# Mutations in an antibody Fv against a methyltransferase DNA-binding domain

A protein surface rich in lysine, arginine and amide side chains poses a chemical problem: these groups are well hydrated, and a binder that covers them must make up for the water it displaces. Such a site was examined here on a gammaproteobacterial protein containing the DNA-binding domain of a methylated-DNA-[protein]-cysteine S-methyltransferase.

Target sequence: MDLSSLKPQAILTTVNSIPEGRLSSYGKIAAAAGLPQNARLVGQVLKHLPKDSQIPWHRVLNAQGNISFPKDSPSYQRQQAALMNEGHPKTLSKSHFLQNIWPS

Starting antibody Fv: VH: EVQLVQSGAEVKKPGASVKVSCKASGYTFTDDHIHWVRQAPGQGLEWIGYIFPELGITTYRRKFQGRVTMTADTSTSTVYMELSSLRSEDTAVYYCARLSLDDSEPPGFDYWGQGTLVTVSS VL: DVQVTQSPSSLSASVGDRVTITCRSSQSLYDSDVFNGLSWYLHKPGKAPQLLIYEISKRASGVPDRFSGSGSGTDFTLTISSLQPEDFATYYCQQSYYEPWTFGQGTKVEIK

Structure prediction before any mutation:
Amino acid sequence: MDLSSLKPQAILTTVNSIPEGRLSSYGKIAAAAGLPQNARLVGQVLKHLPKDSQIPWHRVLNAQGNISFPKDSPSYQRQQAALMNEGHPKTLSKSHFLQNIWPS
Amino acid sequence: EVQLVQSGAEVKKPGASVKVSCKASGYTFTDDHIHWVRQAPGQGLEWIGYIFPELGITTYRRKFQGRVTMTADTSTSTVYMELSSLRSEDTAVYYCARLSLDDSEPPGFDYWGQGTLVTVSS
Amino acid sequence: DVQVTQSPSSLSASVGDRVTITCRSSQSLYDSDVFNGLSWYLHKPGKAPQLLIYEISKRASGVPDRFSGSGSGTDFTLTISSLQPEDFATYYCQQSYYEPWTFGQGTKVEIK
């Protein structure tokens, strides 16, 4: 994955700024990165990060507050575990998501 | 206006390779996916995979993994799909199609190339 | 892999008929990816496919309002309220919720 382009760099810088214990969405990250019509691009950048990346991609959910991977996938379970390690409930409600959304 | 122009028809023998080009114009080439879809005679549409030139990412449907390679030349705004070890069942019309990553655009294949007939015969 | 299956495989109809095509997925399709999609395409021999409906029910640019889409979960429908001569074609549903993206097998709409 080539991360030298300005748009991916802006997206990753923004994602890296999400505080531990907080959550965001693809659309919120896109807007905060100065790319308000590129939520799809945010999803693509995060989906293709190296497995050893330190970027807190697990803090980014869809607009409904849900993990975007299929529930029976290793990626879903990995993201769910990472969120639980930061104090989030196993099952994310819309109200919990909205109460913890970053940027507010 | 968005336009995808593909290379011309090809006739190949089994075991050969084919490389089909898809030249994009009318939008920022690197910002979108280019997907490849084929239709064999009398069959439905079959998704092959995509390339995302901005990030150098390719994704291939499992049945094509190991036989398909997609590349991009950003200087000419052209994507290539190469299919190797051709068999008669690879005879099909091959289409490239754009998927926009701009949220104001439909999240579907809104622009298609004209199609490239690849015939594999002994 | 998520399969989408269309019904019927073919149908015969006359100009002016109401036509309904169904698409059933092997898994529930709900908000899982930013591409949000159950789409419908029209395909005529010798032409590229044409996007008709995206995001279940939204018409693509230039698509007449006689085309409508609906559905949720596993069951989706394309309706043509009054078939026109240019609508005789093969129609495909396509899901973009989970990779690999998959098309239905197609529904051929033929003139009676």

All structures and binding effects described here were computed, and none was measured. Residues were numbered sequentially along each chain. Binder residues are marked heavy or light, and all others belong to the target. Each candidate was made from the running best and compared with it.

1. The variant with D to N at heavy position 31 and D to Y at heavy position 102 was predicted to bind more strongly than the starting design. Heavy position 31 exchanged a salt bridge with target K7 for a hydrogen bond to N38. Heavy Y102 kept the backbone hydrogen bond to target R40 and added packing against N38, while heavy D103 lost its salt bridge to R40. Engaging N38 apparently outweighed the lost charge pairs, although the two mutations were not separated here. Both were carried forward.

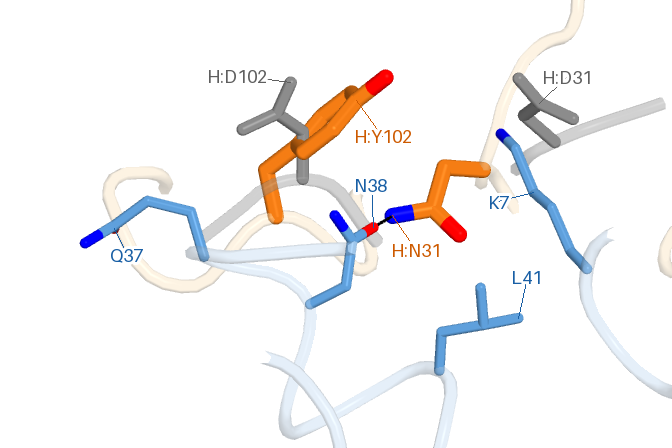
Heavy D to N at 31 and D to Y at 102 are shown near target K7, Q37, N38 and L41, with old side chains gray, new ones orange and target residues blue. Each close-up shows one of several predicted models, with close polar atoms joined by dashes; the description keeps to bonds found in a majority of the models.

2. With V to I at light position 34, the binder was expected to grip the target about as tightly as before. Valine had rested against target Y26. Isoleucine, one carbon larger, also reached R40, and light D31 gained a hydrogen bond to target N62. These additions brought no evident advantage, and the running best was unchanged.

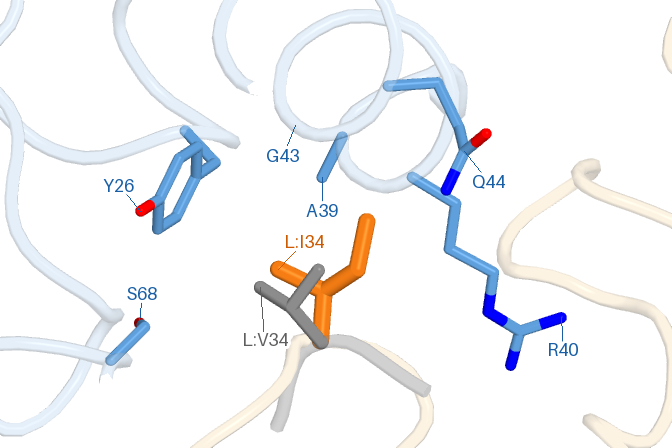
Light V to I at 34 is shown among target Y26, A39, R40 and their neighbours.

3. Carrying H to E at heavy position 33, the binder was predicted to bind better than the running best. Histidine had both packed against target Q44 and hydrogen-bonded to it, whereas glutamate kept only the bond. Elsewhere, heavy T59 gained a hydrogen bond to target H48 and heavy D103 recovered its salt bridge to R40, while light F35 lost contact with R40 and Q44. A flexible carboxylate may have suited the glutamine amide and its basic surroundings better than a ring did. The mutation was kept.

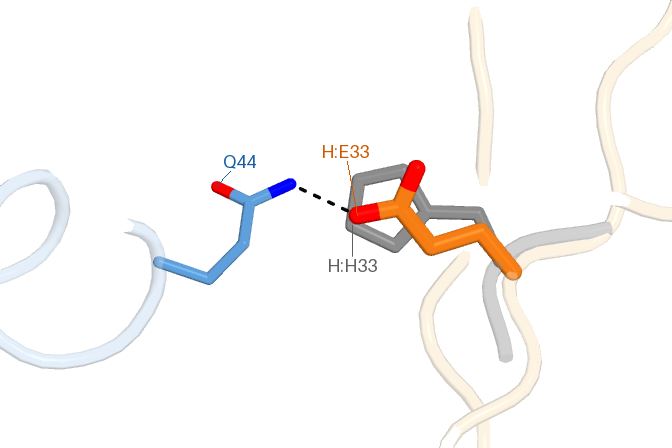
Heavy H to E at 33 is shown beside target Q44.

4. The V to I mutation at light position 34, repeated on this new background, gave predicted binding on par with the running best. Valine already touched target Y26, A39 and R40, and isoleucine added S68. Slightly wider coverage again seemed to count for little, so valine stayed.

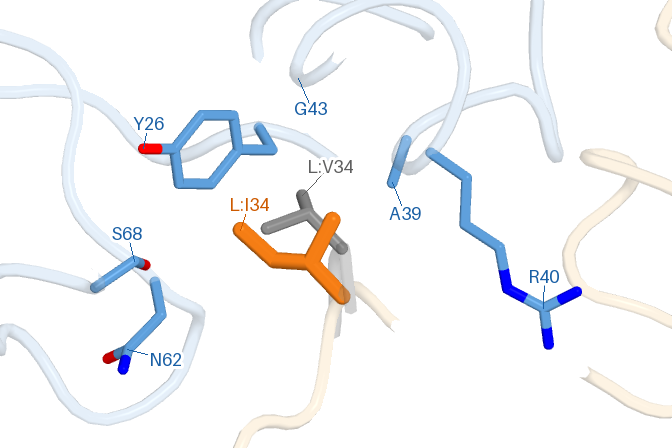
Light V to I at 34 is shown with target residues including Y26, A39, R40 and S68.

5. The form with Y to F at heavy position 50, S to R at heavy position 100 and V to A at light position 34 was expected to grip far less tightly. No reliable model of the complex emerged, leaving only the old contacts to interpret. Phenylalanine lacked the hydroxyl of heavy Y50, which had hydrogen-bonded to target Q44, and alanine shortened a side chain that had met Y26, A39 and R40. Heavy S100 had bonded to target R40 through its backbone, so an arginine there may have brought crowding and repulsion. No single cause was isolated, and the candidate was dropped.

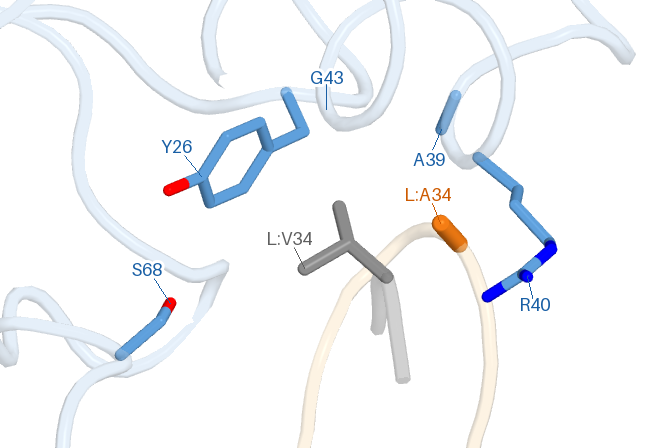
Light V to A at 34 is shown near target Y26, A39 and R40.

6. Carrying P to L at heavy position 106 and P to Q at heavy position 107, the binder was predicted to bind far worse. Heavy P107 had lain against target R40, which heavy P106 only grazed. The candidate could not be placed on the target with confidence. Because prolines restrict the backbone, removing both may have loosened the heavy CDR3 loop around R40. Neither mutation was adopted from this candidate.

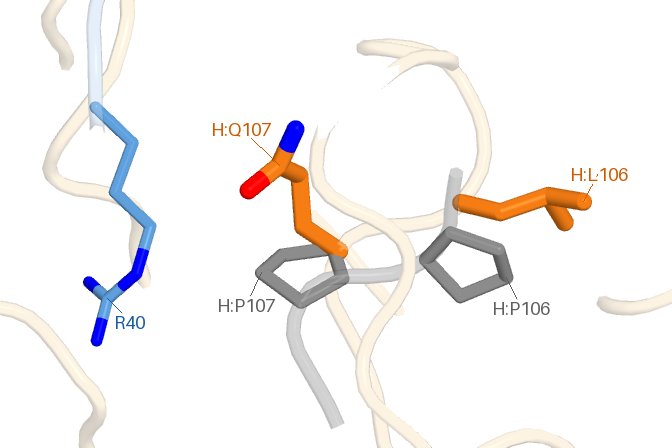
Heavy P to L at 106 and P to Q at 107 are shown with target R40.

7. The reversion of N to D at heavy position 31 was expected to weaken binding. Asparagine had hydrogen-bonded to both target K7 and N38, whereas aspartate formed only a salt bridge with K7. Heavy E54 lost its own salt bridge to that lysine, heavy T59 its bond to H48, and heavy L101 its contact with L41. The two carboxylates may have competed for K7, while the neutral amide could both donate and accept hydrogen bonds. Asparagine was retained.

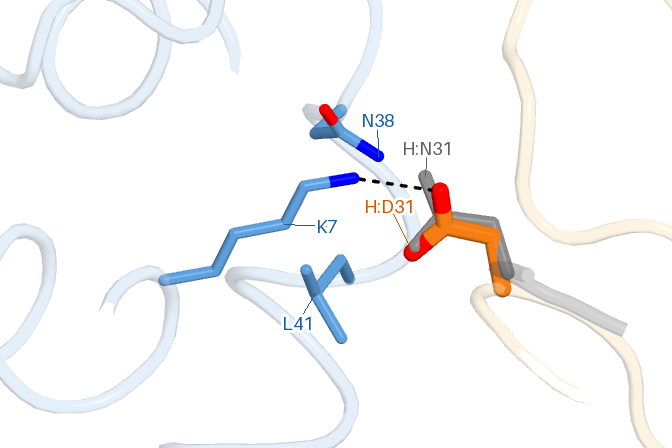
Heavy N to D at 31 is shown with target K7, N38 and L41.

8. With E to F at heavy position 33, the binder had a far looser computed grip on the target. Glutamate had hydrogen-bonded to target Q44, and no dependable arrangement was found for its replacement. Histidine had also made that bond, so the likely difficulty was a larger ring with no polar atom to offer the amide. Glutamate stayed.

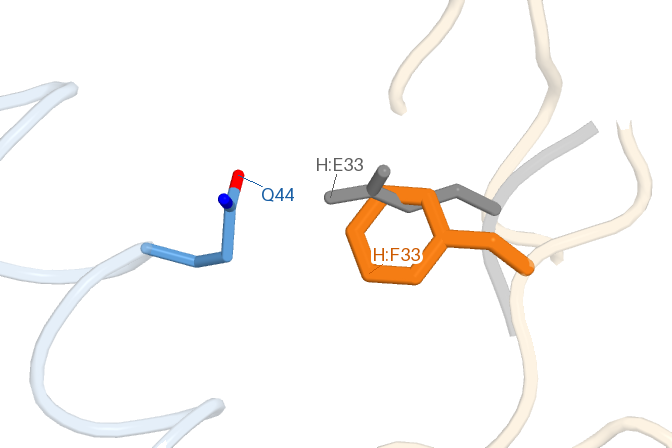
Heavy E to F at 33 is shown beside target Q44.

9. Carrying P to Q at heavy position 107, V to I at light position 34 and Y to F at light position 98, the binder was predicted to bind better than the running best. Heavy Q107 still lay against target R40, and light F98 against P70, which light Y30 now also touched. Light I34 gave up the valine's contacts with target Y26 and A39, but stayed against R40 and added a backbone hydrogen bond to it. Isoleucine alone had made little difference, so the gain presumably needed one or both of the other mutations. The result also suggested that candidate 6 had suffered from changing heavy P106, or both prolines together. All three mutations were carried forward.

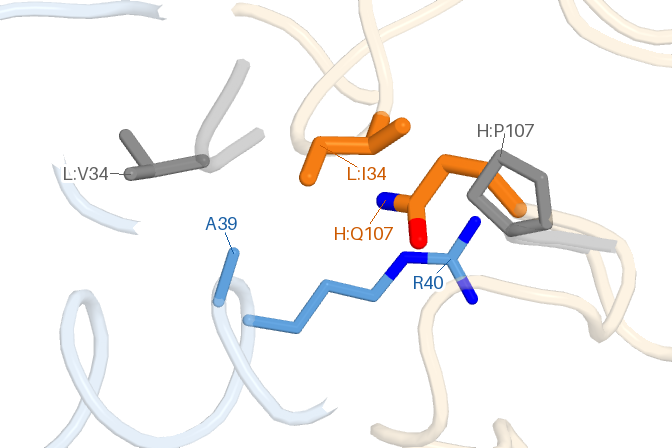
Light V to I at 34 and heavy P to Q at 107 are shown near target A39 and R40, with the old binder laid onto the new pose.

10. The variant with T to E at heavy position 30 and I to S at heavy position 57 was expected to show much weaker binding. Heavy T30 had scarcely reached target K7, and glutamate formed a salt bridge with it. Heavy I57 had covered target M1 and H48, but serine kept only H48. Light F35 gained contact with target G43. Lost nonpolar packing may have cost more than an exposed charge pair returned, although the mutations were not tested apart. Both were discarded.

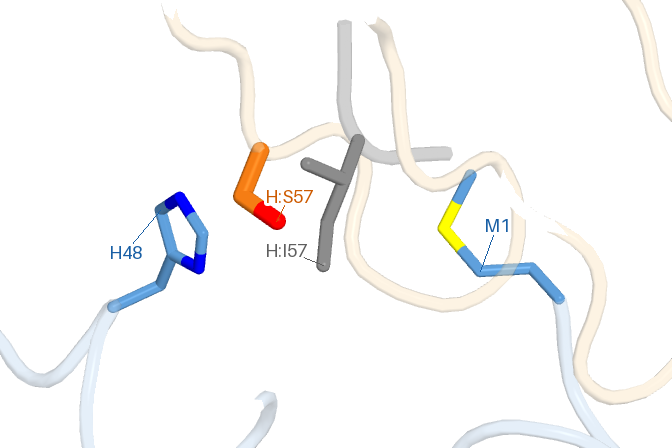
Heavy I to S at 57 is shown with target M1 and H48.

11. The form with E to Y at heavy position 54 and F to W at light position 35 was predicted to hold the target less tightly. Heavy Y54 spread over target S5, K7 and P8 but gave up the salt bridge to K7. Light W35 met target G43, K47 and S68 in place of Y26, A39 and R40, and heavy L101 lost contact with Q44. Either the missing charge or the displaced ring could have been responsible. The running best stood.

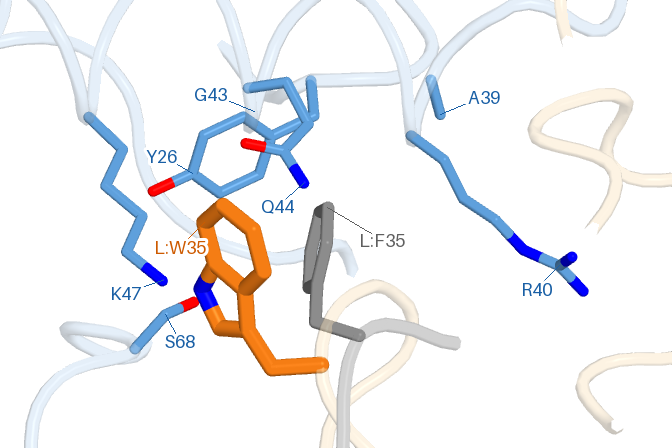
Light F to W at 35 is shown among target Y26, A39, R40, G43, K47 and S68.

12. Carrying Y to Q at heavy position 102, the binder was computed to bind worse. The backbone hydrogen bond to target R40 survived, but packing against N38 gave way to a hydrogen bond. A broad ring against this amide seemed more useful than a flexible polar group competing with water. Tyrosine was kept.

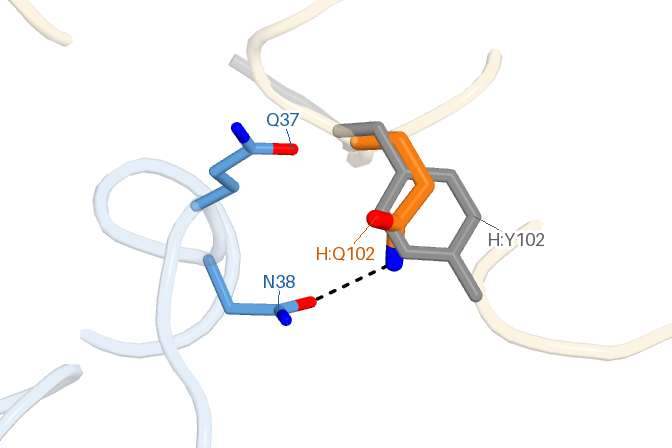
Heavy Y to Q at 102 is shown with target Q37 and N38.

13. The variant with D to S at heavy position 103 was predicted to show far weaker binding. Aspartate had nestled against target Q37, N38 and A39 and hydrogen-bonded to the backbone of N38, A39 and R40, where a loop enters a helix. Serine retained only the backbone-to-backbone bond with Q37. Heavy S100 and Y102 also lost their bonds to target R40, and heavy L101 left Q44. New contacts from light D33 to target G27 and from light F98 to F69 did not compensate. The carboxylate probably capped the exposed NH groups at the start of the helix and thereby anchored its own loop. Aspartate stayed.

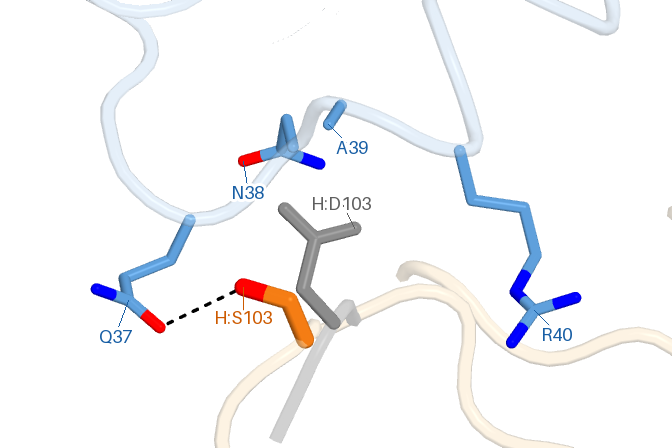
Heavy D to S at 103 is shown with target Q37, N38, A39 and R40.

14. With N to D at heavy position 31, G to Y at light position 37 and E to D at light position 99, the binder was expected to grip far less tightly. No trustworthy complex was obtained. The heavy mutation, which removed the amide bonded to target K7 and N38, had already been unfavorable alone. Shortening light E99 may have strained its salt bridge with target K47. Light G37 had made no stable target contact, but a tyrosine there could have distorted its loop. The candidate was set aside.

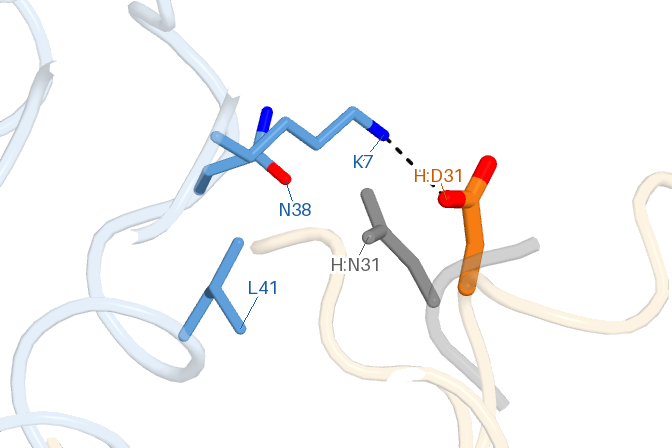
Heavy N to D at 31 is shown near target K7, N38 and L41.

15. Carrying D to Y at heavy position 103, Q to Y at heavy position 107 and F to E at light position 35, the binder was predicted to bind worse. Heavy Y103 held only target Q37, while heavy Y107 preserved the packing against R40. Light E35 left target Y26, A39 and R40 and merely brushed S68. Heavy S104 gained a bond to target Q37, but heavy L101, heavy Y102 and light Y30 lost their packing against Q44, N38 and P70, respectively. Losing the helix cap plausibly contributed, though the contacts did not explain why the decline was smaller than in candidate 13. None of the mutations was kept.

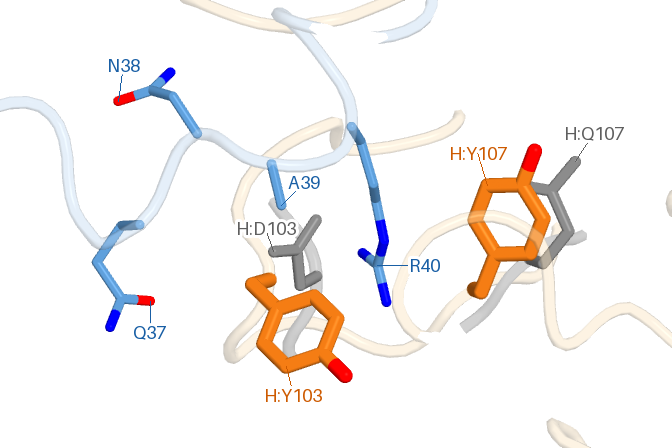
Heavy D to Y at 103 and Q to Y at 107 are shown with target Q37, N38, A39 and R40.

16. The variant with F to W at light position 35 and N to D at light position 36 was expected to bind more weakly. Tryptophan kept target Y26 but exchanged A39 and R40 for G43 and S68. Neither residue at light position 36 touched the target consistently. As in candidate 11, the larger ring seemed to fit poorly beside R40, although an indirect effect of the new charge remained possible. The running best was unchanged.

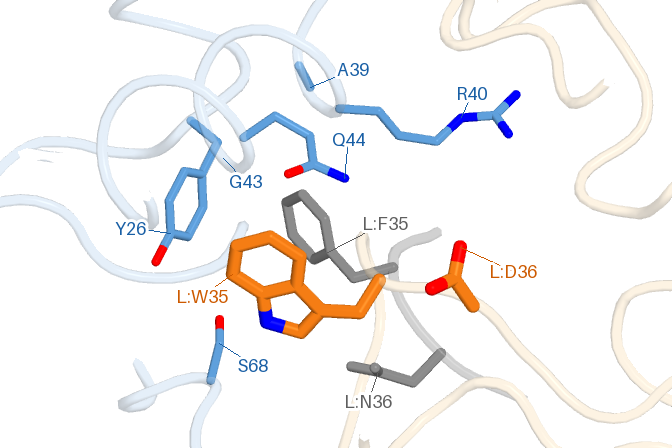
Light F to W at 35 and N to D at 36 are shown near target Y26, A39, R40, G43 and S68.

17. The form with S to G at heavy position 100, P to S at heavy position 106 and I to G at light position 34 had a far looser predicted grip. Its position on the target could not be established. Heavy S100 and light I34 had made backbone hydrogen bonds to target R40, and heavy P106 had lightly touched it. All three replacements allowed more backbone freedom, which may have unsettled the loops around that arginine. They were not retained.

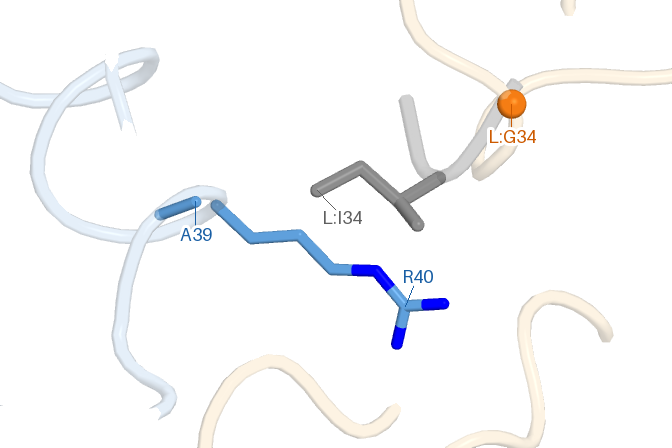
Light I to G at 34 is shown near target A39 and R40, with the variant laid onto the earlier design's pose.

## The resulting design

Candidate 9 was the best overall. It differed from the start by heavy N31, E33, Y102 and Q107 and light I34 and F98. It was predicted to bind far better than the starting design, and its interface was modelled with moderate confidence.

Final sequence: VH: EVQLVQSGAEVKKPGASVKVSCKASGYTFTNDEIHWVRQAPGQGLEWIGYIFPELGITTYRRKFQGRVTMTADTSTSTVYMELSSLRSEDTAVYYCARLSLYDSEPQGFDYWGQGTLVTVSS VL: DVQVTQSPSSLSASVGDRVTITCRSSQSLYDSDIFNGLSWYLHKPGKAPQLLIYEISKRASGVPDRFSGSGSGTDFTLTISSLQPEDFATYYCQQSYFEPWTFGQGTKVEIK

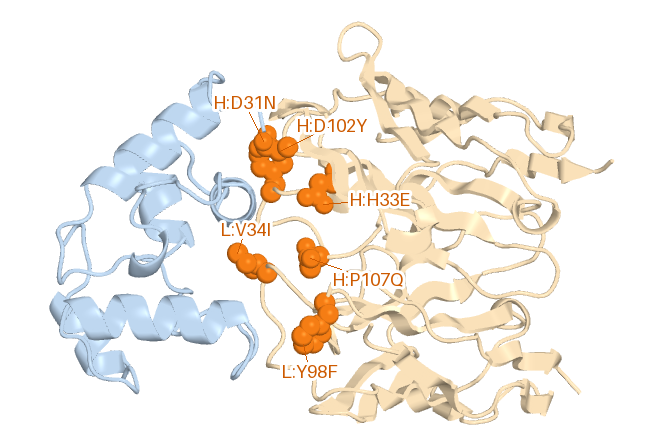
The whole final complex is shown with the target pale blue, the binder pale orange and side chains that differ from the start as orange spheres.

The predictions favored a binder built around target R40 and the start of its helix. Aspartate at heavy 103 appeared to cap that helix, and tyrosine at heavy 102 covered the adjacent N38. The arginine itself was held by backbone hydrogen bonds from heavy 100, 102 and 105 and light 34, by a salt bridge from light E55, and by packing from heavy L101 and Q107 and light I34 and F35.

Around this center, single mutations supported a neutral amide at heavy 31 for target K7 and N38, and a hydrogen-bonding side chain, preferably glutamate, at heavy 33 for Q44. Combined mutations gave less direct support for a nonpolar side chain at heavy 57 against target M1 and H48, and for glutamates at heavy 54 and light 99 opposite K7 and K47. Aromatic rings at light 30 and 98 covered target P70.

The predictions disfavored replacing heavy D103, putting phenylalanine at heavy 33 or trading the heavy 102 ring for glutamine. With less certainty, they also disfavored enlarging or charging light F35, replacing heavy P106 or S100, and cutting light 34 down to alanine or glycine. Although the site was basic, an added acid was not reliably helpful, and the favored designs placed carboxylates at specific partners while preserving the packing around them.